The target is a cupin domain protein from flowering plants, annotated as an (S)-ureidoglycine aminohydrolase. The binder is a 124-residue nanobody, numbered sequentially along the chain rather than by an antibody scheme. Nothing here is measured in a lab: structures and outcomes alike are computational predictions.

Target sequence: MAPKGPSRHGAPFAVNRWGCPPSKFPWTYSAKETCYLLKGKVKVYPEGSADEYVEIKAGDFVVFPKGMSCTWDVSETVDKHYNFE

Starting nanobody: QVQLQESGGGLEQAGDSLRLSCAASGLTSSDGDDGWFRQAPGKEREFVAYIYSSSGSTYYTNSVKGRFTISRDNAKNTVYLQMNSLKPEDTAVYYCARKNLSKPGPPSEDSYYWGQGTQVTVSS

Predicted complex (target, then binder):
């Protein structure tokens, strides 16, 4: 999902925004999620992978499939837009 | 109505072991991940241990690796935290959590159903 401004007058898509400080935590996506990272840096390790990860940084656009389990390793404070299906 | 209830907390000495239980009832699905979080006085709630429902794989915060073990008994809809080699810094209220599959989106308080908490106190 490309970044979009805040929803106005009931537009179909609202801008959802989320962030967190440097941290490590587990996660499982209960819906397909589209993410555009505005700030930060994070390594996302798929569940069961010790050394395999995707690094996401400012300017990156990423789609997480429904049901994906992972660990987030945030090295720089994250600020992102997201949507889900 | 989903309800999670922790039990097994108490006063322990450093080096002791303690097992926490979390019984789930109501409309709780076995499809959600389970976790344990803790909150020490004056601090924010922090992640401790997690078990992914899809694979049964586990993940732990660094300070408890090798000492704590999360497990799940699906037949009893119950999640356990075995805590060995307890330390005073483990003193906290421990909360169990079950992933709320109806709440998509990034991590937030609403991402999980939460228990009421059980106090664990470890004296030196």
């Amino acid at each position: 999902m490309a970044p979009k401004g805040p929803s106005r007058h009931g537009a179909p898509f609202a801008v959802n925004r989320w962030g967190c400080p440097p941290s490590k935590f587990p996660w499982t996506y209960s819906a397909k999620e589209t993410c555009y990272l505005l700030k930060g840096k994070v390594k996302v390790y798929p569940e069961g992978s010790a050394d395999e990860y995707v690094e996401i940084k400012a300017g990156d656009f990423v789609v997480f499939p429904k049901g994906m389990s992972c660990t987030w390793d945030v090295s720089e404070t994250v600020d992102k837009h997201y949507n889900f299906e | 109505q989903v309800q999670l209830q922790e039990s097994g907390g108490g006063l322990e000495q450093a080096g002791d072991s303690l097992r926490l239980s979390c019984a789930a009832s109501g409309l709780t699905s076995s499809d959600g991940d389970d976790g344990w979080f803790r909150q020490a006085p004056g601090k924010e709630r922090e992640f401790v241990a997690y078990i992914y429902s899809s694979s049964g794989s586990t993940y732990y915060t660094n300070s408890v690796k090798g000492r704590f073990t999360i497990s799940r008994d699906n037949a009893k809809n119950t999640v356990y935290l075995q805590m060995n080699s307890l330390k005073p810094e483990d003193t906290a209220v421990y909360y169990c959590a079950r992933k709320n599959l109806s709440k998509p989106g990034p991590p937030s308080e609403d991402s999980y159903y939460w228990g009421q908490g059980t106090q664990v106190t470890v004296s030196s």

The site is mostly β-strand. It includes the target's stretch from Lys24 to Thr28, the aromatics Trp18, Tyr82 and Phe84, and a polar patch of Glu47, Ser69 and Thr71. In the starting model, the nanobody's CDR2 covers target Pro26 and the polar patch, while CDR3 lies over Trp27 and the neighbouring aromatics.

## Mutant 1: Y59W and L101I

With Y59W in CDR2 and L101I in CDR3, the mutant comes out ahead of the starting design in the prediction. Tyr59 packs against the target's Pro26 and Thr71, whereas Trp59 keeps only Pro26. Ile101, like the leucine before it, just grazes target Ser30, and framework Phe47 gains a contact with target Phe25. A broad indole ring may suit the proline surface, but neither swap is tested alone. Both carry forward into the best design so far.

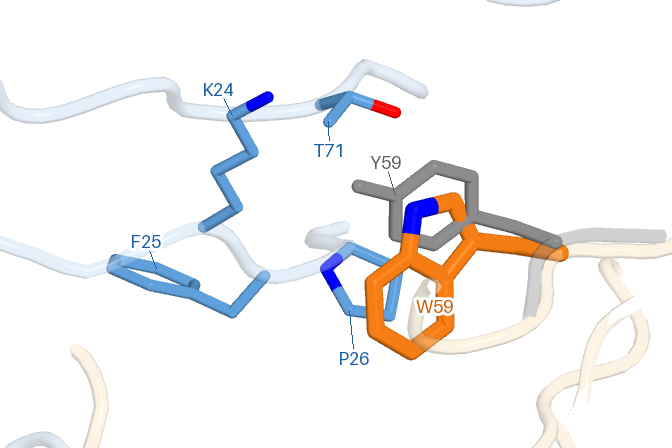
Y59W near target Lys24, Phe25, Pro26 and Thr71, with the old side chain gray, the new one orange and target residues blue. Dashes in these pictures mark polar contacts in a single prediction; the text goes by what most predictions agree on, which may be fewer bonds.

## Mutant 2: I101G

I101G comes out level with the best design so far. Isoleucine and glycine both only skim the target's Ser30, so this CDR3 side chain seems to contribute little. Ile101 stays.

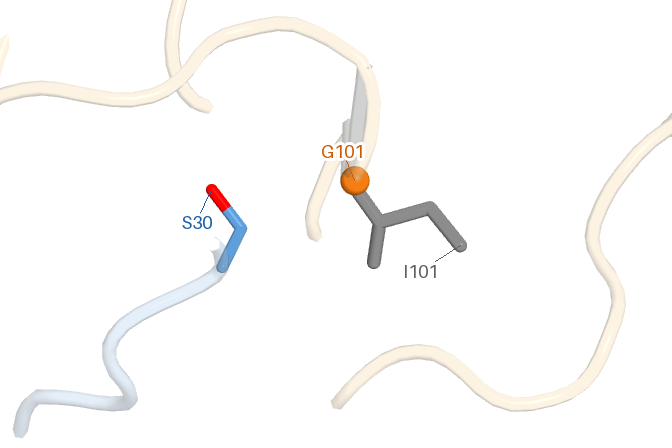
I101G beside target Ser30.

## Mutant 3: Y112R

The prediction puts Y112R far behind, with no reliable pose. In CDR3, Tyr112 rests against the target's Trp27. A flexible, charged arginine is probably a poor substitute for that ring-to-ring contact, and the swap is dropped.

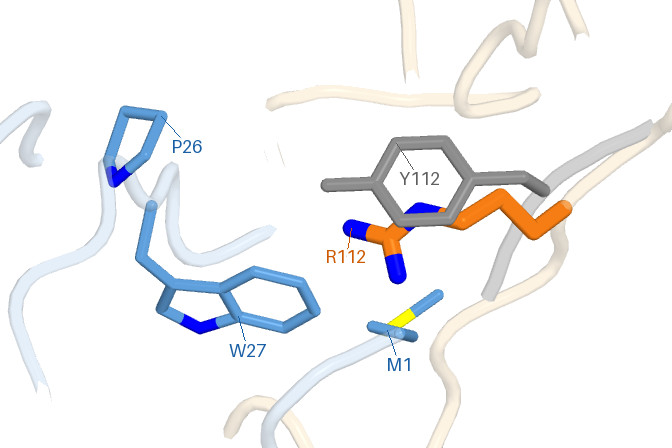
Y112R laid onto the earlier pose, with target Met1, Pro26 and Trp27.

## Mutant 4: K99L

K99L comes out far behind in the prediction, and the nanobody cannot be placed with confidence. Lys99 in CDR3 both lies against target Trp27 and hydrogen-bonds to the backbone of target Thr28. Leucine offers nonpolar surface but has neither the reach nor the amino group, which may explain the loss. Lysine stays.

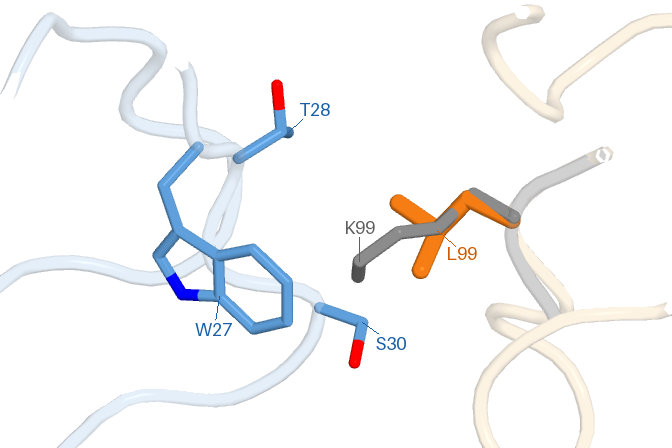
K99L laid onto the earlier pose, with target Trp27, Thr28 and Ser30.

## Mutant 5: S111Y

S111Y lands far behind in the prediction and leaves the pose uncertain. The small Ser111 of CDR3 already touches the target's Trp27, so there is probably no room for a tyrosine ring. The swap is discarded.

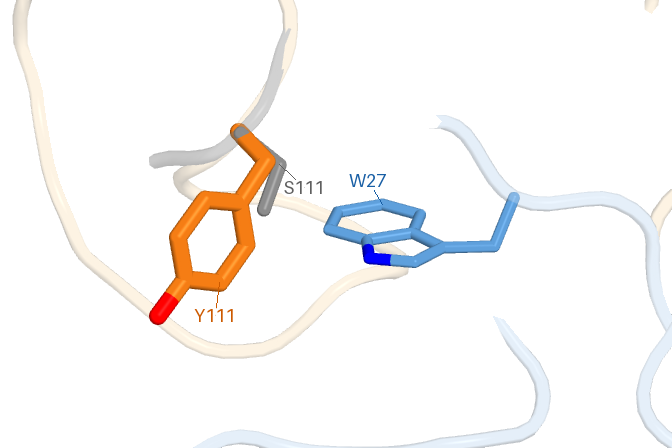
S111Y laid onto the earlier pose, with target Trp27.

## Mutant 6: K103N

For K103N, the prediction is roughly a tie. Either residue at this CDR3 position only brushes target Ser30, and the loss of a contact between binder Pro106 and target Lys80 has no evident cost. The lysine's charge seems unimportant, though Lys103 is retained.

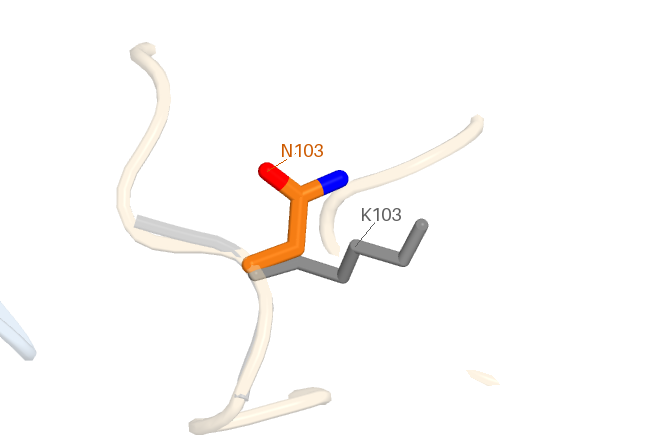
K103N, with no target residue close enough to be drawn.

## Mutant 7: W59L and P107L

Together, W59L and P107L come out far behind in the prediction, without a dependable pose. One swap removes the CDR2 ring that covers target Pro26. The other replaces CDR3's Pro107, which nestles among target Trp18, Phe25 and Trp27 and makes a backbone hydrogen bond to Trp18. Either change could be responsible, and neither is kept.

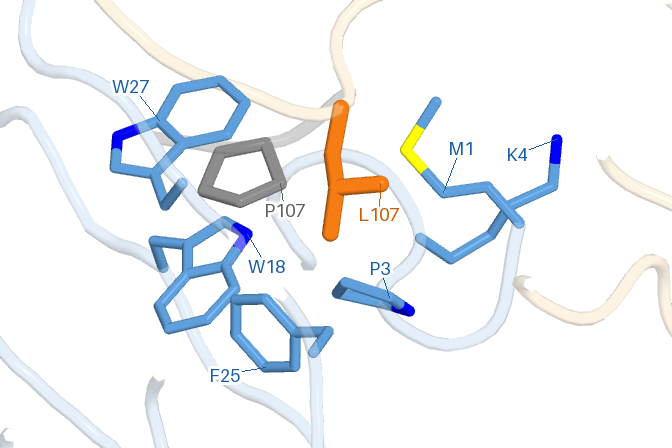
P107L laid onto the earlier pose, with target Met1, Pro3, Lys4, Trp18, Phe25 and Trp27.

## Mutant 8: S57T

S57T comes out about even with the best design so far. Threonine keeps the hydroxyl and, like serine, both touches and hydrogen-bonds to the target's Glu47. Its extra methyl group appears to be tolerated without adding anything, so CDR2 keeps Ser57.

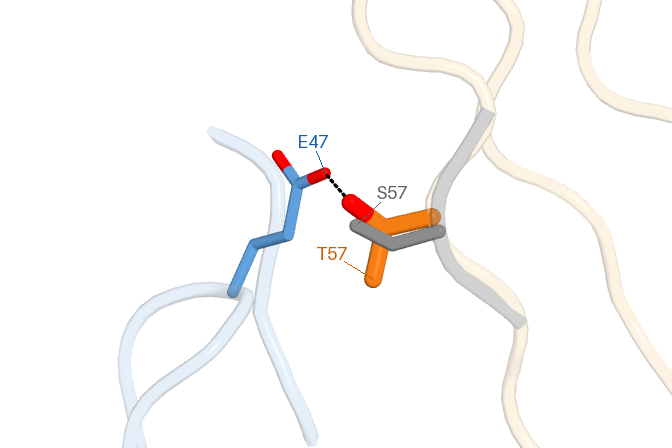
S57T beside target Glu47.

## Mutant 9: G105N

In the prediction, G105N falls far behind. Gly105 in CDR3 passes lightly over target Trp27, Glu33, Tyr82 and Phe84. Asn105 skims only Trp27 and Phe84, and binder Pro106 loses target Lys80. These small changes hardly explain so large a drop. Wedged between two prolines, glycine may allow a backbone turn or a close approach that asparagine hinders. It stays.

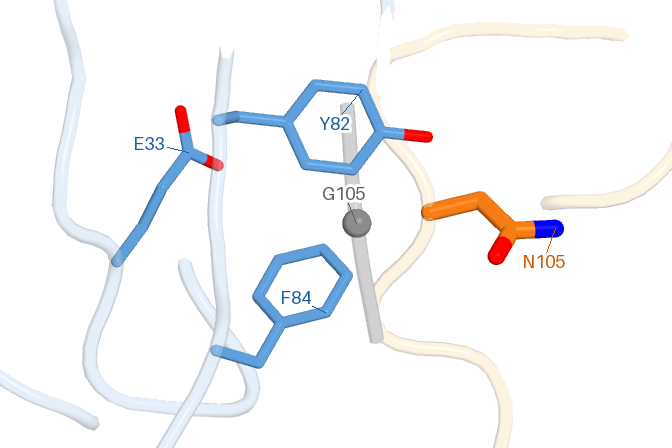
G105N with target Glu33, Tyr82 and Phe84.

## Mutant 10: S55K

S55K comes out ahead in the prediction. Ser55 in CDR2 hydrogen-bonds to the target's Glu47, while Lys55 packs along that residue and makes a backbone hydrogen bond with it. Elsewhere, framework Phe37 and Phe47 pick up target Pro3, and binder Tyr52 packs against target Cys70. The longer side chain adds contact surface, and its positive charge plausibly suits the glutamate, although no salt bridge is modelled. Lys55 joins the best design so far.

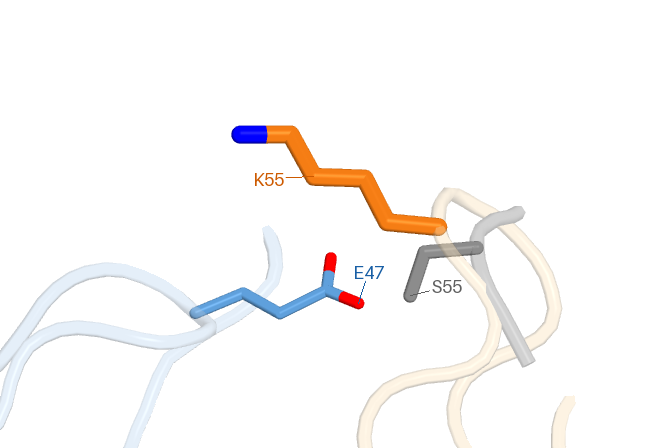
S55K beside target Glu47.

## Mutant 11: K55Y and W59N

Combining K55Y with W59N leaves the mutant far behind in the prediction. Tyr55 hardly reaches target Glu47. Asn59 gains a hydrogen bond to target Thr71 but gives up the tryptophan's packing, which by now covers both Phe25 and Pro26. Binder Phe47 also loses target Pro3, and binder Tyr52 loses its packing on Cys70. The new hydrogen bond apparently cannot offset all this, though the blame cannot be divided between the two CDR2 swaps. Both are dropped.

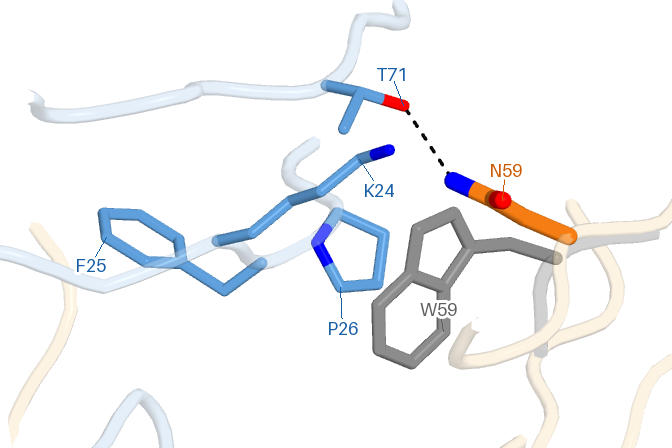
W59N with target Lys24, Phe25, Pro26 and Thr71.

## Mutant 12: P106A

P106A comes out behind in the prediction. Alanine still touches the target's Trp18 and Tyr82, as proline does, but contacts shift elsewhere. Binder Tyr112 loses target Trp27 and the framework loses target Pro3, while Trp59 gains target Thr71 and Ile101 forms a backbone hydrogen bond with target Ser30. Proline's rigid ring may help hold CDR3 in shape, and it is retained.

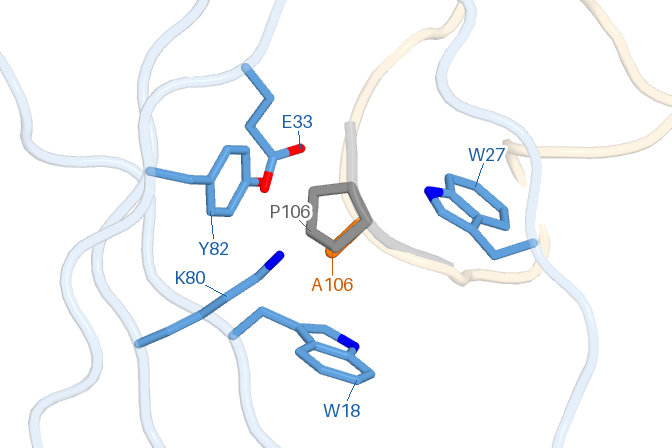
P106A with target Trp18, Trp27, Glu33, Lys80 and Tyr82.

## Mutant 13: S54G

With S54G, the nanobody drops far behind in the prediction and has no trustworthy pose. Ser54 in CDR2 hydrogen-bonds to both Glu47 and Ser69 of the target. Glycine removes the hydroxyl and loosens the backbone, either of which could unsettle the loop. Serine stays.

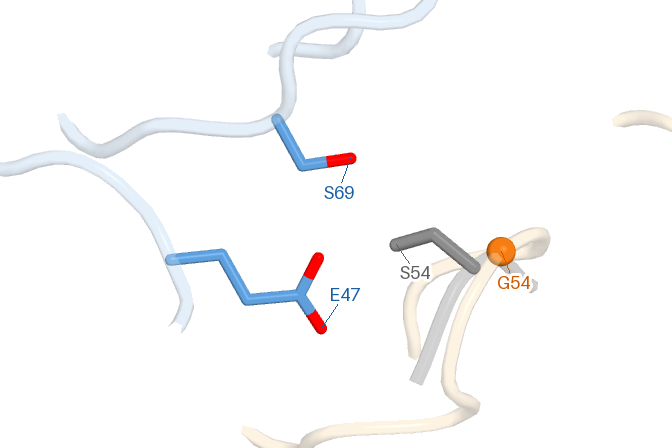
S54G with target Glu47 and Ser69.

## Mutant 14: P107S

P107S comes out far behind, and the prediction settles on no firm pose. This time the binder's Pro107 is changed alone, which shows that it matters in its own right. A small polar serine probably cannot fill the hollow between target Trp18, Phe25 and Trp27, or hold the backbone in position to bond with Trp18. The swap is rejected.

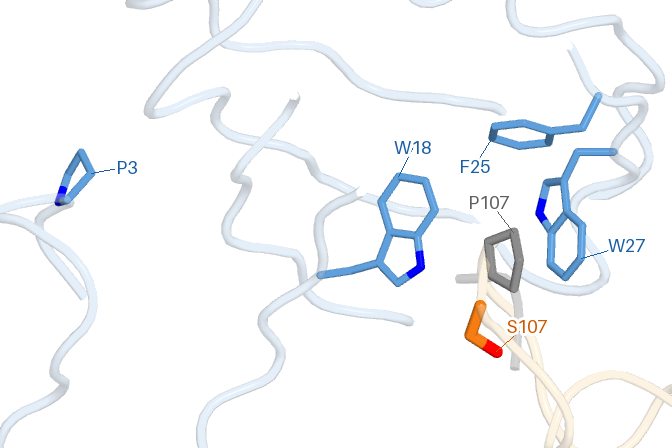
P107S with target Pro3, Trp18, Phe25 and Trp27.

## Mutant 15: S111T

The prediction places S111T behind the best design so far. Thr111 still packs against target Trp27, but binder Pro107 loses its backbone hydrogen bond to target Trp18. In CDR2, Tyr52 loses its packing on target Cys70 while Trp59 gains Thr71. Even one extra methyl group seems enough to nudge CDR3, consistent with the tight space suggested by S111Y. Ser111 remains.

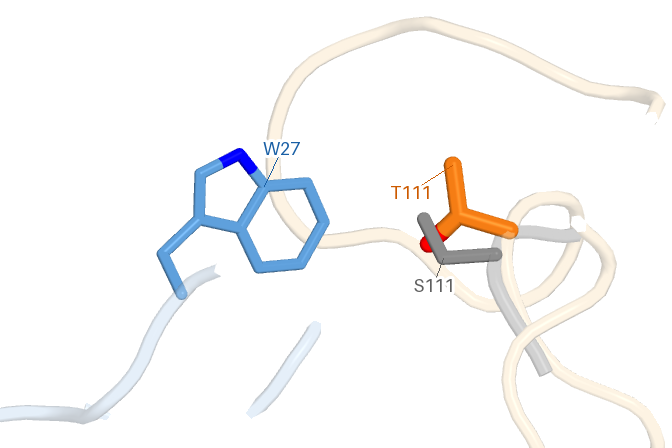
S111T beside target Trp27.

## Mutant 16: E109A and S111W

E109A paired with S111W comes out far behind in the prediction, with the pose in doubt. Glu109 in CDR3 lies against the target's oppositely charged Lys4, and alanine removes that charge. Tryptophan adds great bulk next to target Trp27. The other swaps at position 111 make crowding a likely cause, but the effect of E109A alone is unknown. Neither is kept.

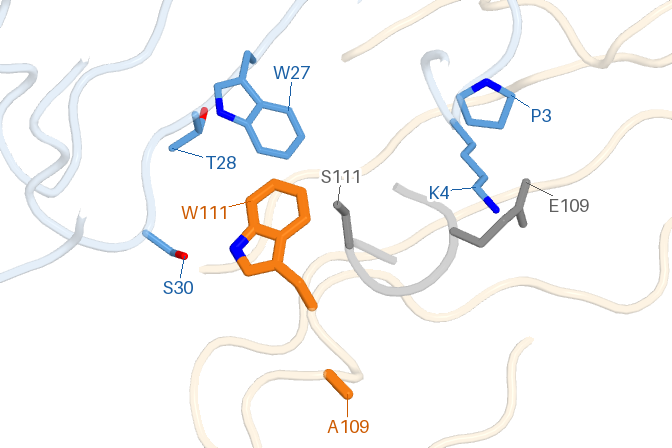
S111W and E109A laid onto the earlier pose, with target Pro3, Lys4, Trp27, Thr28 and Ser30.

## Mutant 17: P106S

P106S comes out behind in the prediction. Ser106 keeps the contacts with target Trp18 and Tyr82 and adds a hydrogen bond to target Lys80, while binder Ile101 gains a backbone bond to target Ser30. These gains do not account for the result. Since alanine also trails, the likelier cause is losing proline's stiffness or its fit against the aromatic rings. Pro106 stays.

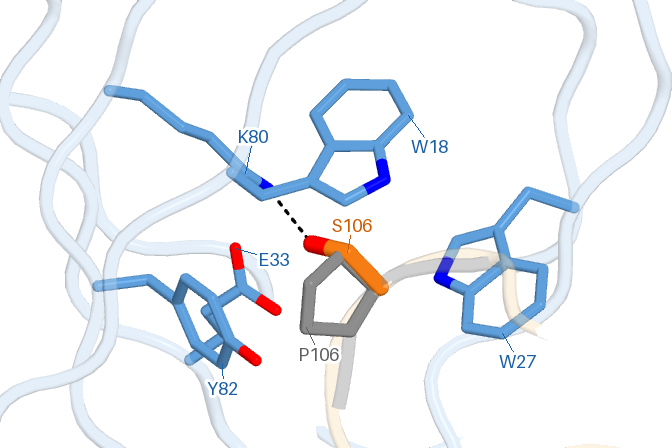
P106S with target Trp18, Trp27, Glu33, Lys80 and Tyr82.

## Mutant 18: Y52W

Y52W ends up far behind in the prediction. Tyr52 in CDR2 packs against target Pro26, Glu47, Ser69 and Cys70, and hydrogen-bonds to Thr71 and the Cys70 backbone. Tryptophan keeps the packing but makes neither bond. Binder Trp59 gains target Lys24 and Thr71, and the framework loses target Pro3. This mutant alone cannot show whether the bulkier ring or the missing bonds matter more. It is dropped.

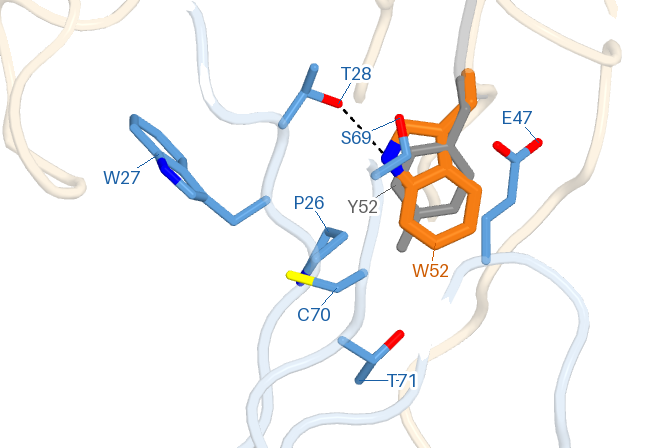
Y52W with target Pro26, Trp27, Thr28, Glu47, Ser69, Cys70 and Thr71.

## Mutant 19: Y52F

Y52F comes out ahead in the prediction. Phe52 packs against target Pro26, Glu47 and Ser69, giving up Cys70 and both of tyrosine's hydrogen bonds. As with Y52W, binder Trp59 gains target Thr71 and the framework loses target Pro3. Those shared changes are therefore unlikely to explain tryptophan's poor showing, which points instead to its size or shape. The contacts do not clearly explain phenylalanine's advantage, though the smaller ring may sit more comfortably. The swap is kept.

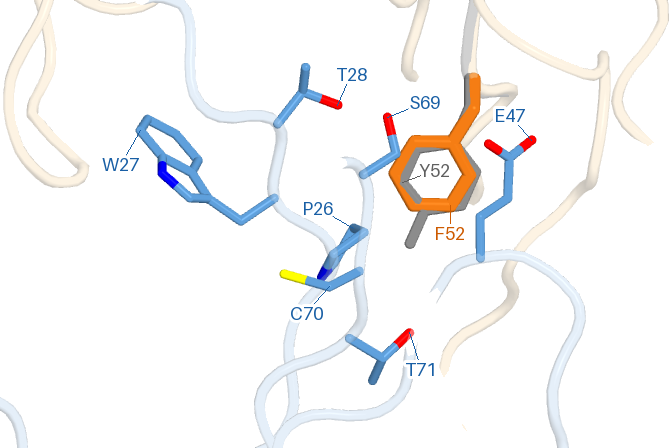
Y52F with target Pro26, Trp27, Thr28, Glu47, Ser69, Cys70 and Thr71.

## The final design

Mutant 19 is the best overall, carrying Y52F, S55K, Y59W and L101I. It comes out far ahead of the starting nanobody, and its interface is predicted with confidence.

Final nanobody: QVQLQESGGGLEQAGDSLRLSCAASGLTSSDGDDGWFRQAPGKEREFVAYIFSSKGSTWYTNSVKGRFTISRDNAKNTVYLQMNSLKPEDTAVYYCARKNISKPGPPSEDSYYWGQGTQVTVSS

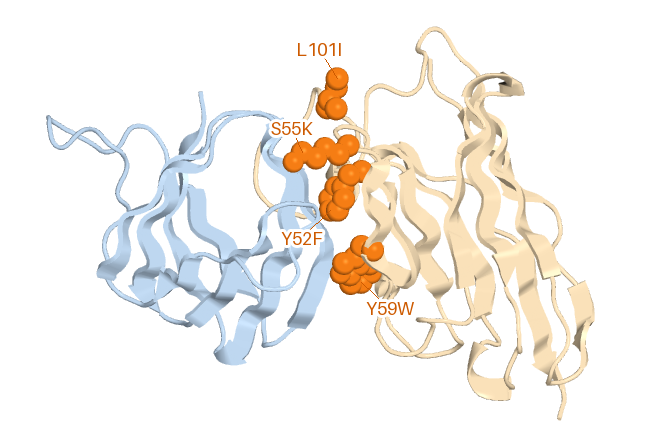
The final complex, with the target pale blue, the binder pale orange and side chains that differ from the start as orange spheres.

## What this target wants

Around the target's Trp27 and its aromatic neighbours, the predictions favor a closely fitted CDR3. That means Pro107 among Trp18, Phe25 and Trp27, Pro106 against Trp18 and Tyr82, and glycine at 105. Lys99, Ser111 and Tyr112 all meet Trp27, with the lysine also bonding to the Thr28 backbone.

Over target Pro26, they favor aromatic rings from CDR2: phenylalanine at 52 and, less certainly because it is never changed alone, tryptophan at 59. Around target Glu47, they favor polar side chains, with serine at 54, lysine at 55 and serine or threonine at 57. Binder positions 101 and 103 tolerate the swaps tried.

The predictions argue against replacing Pro106 or Pro107, enlarging positions 105 or 111, putting tryptophan at 52, or removing the hydroxyl at 54, the amino group at 99 or the ring at 112. At positions 52 and 106, shape appears to count for more than extra hydrogen bonds.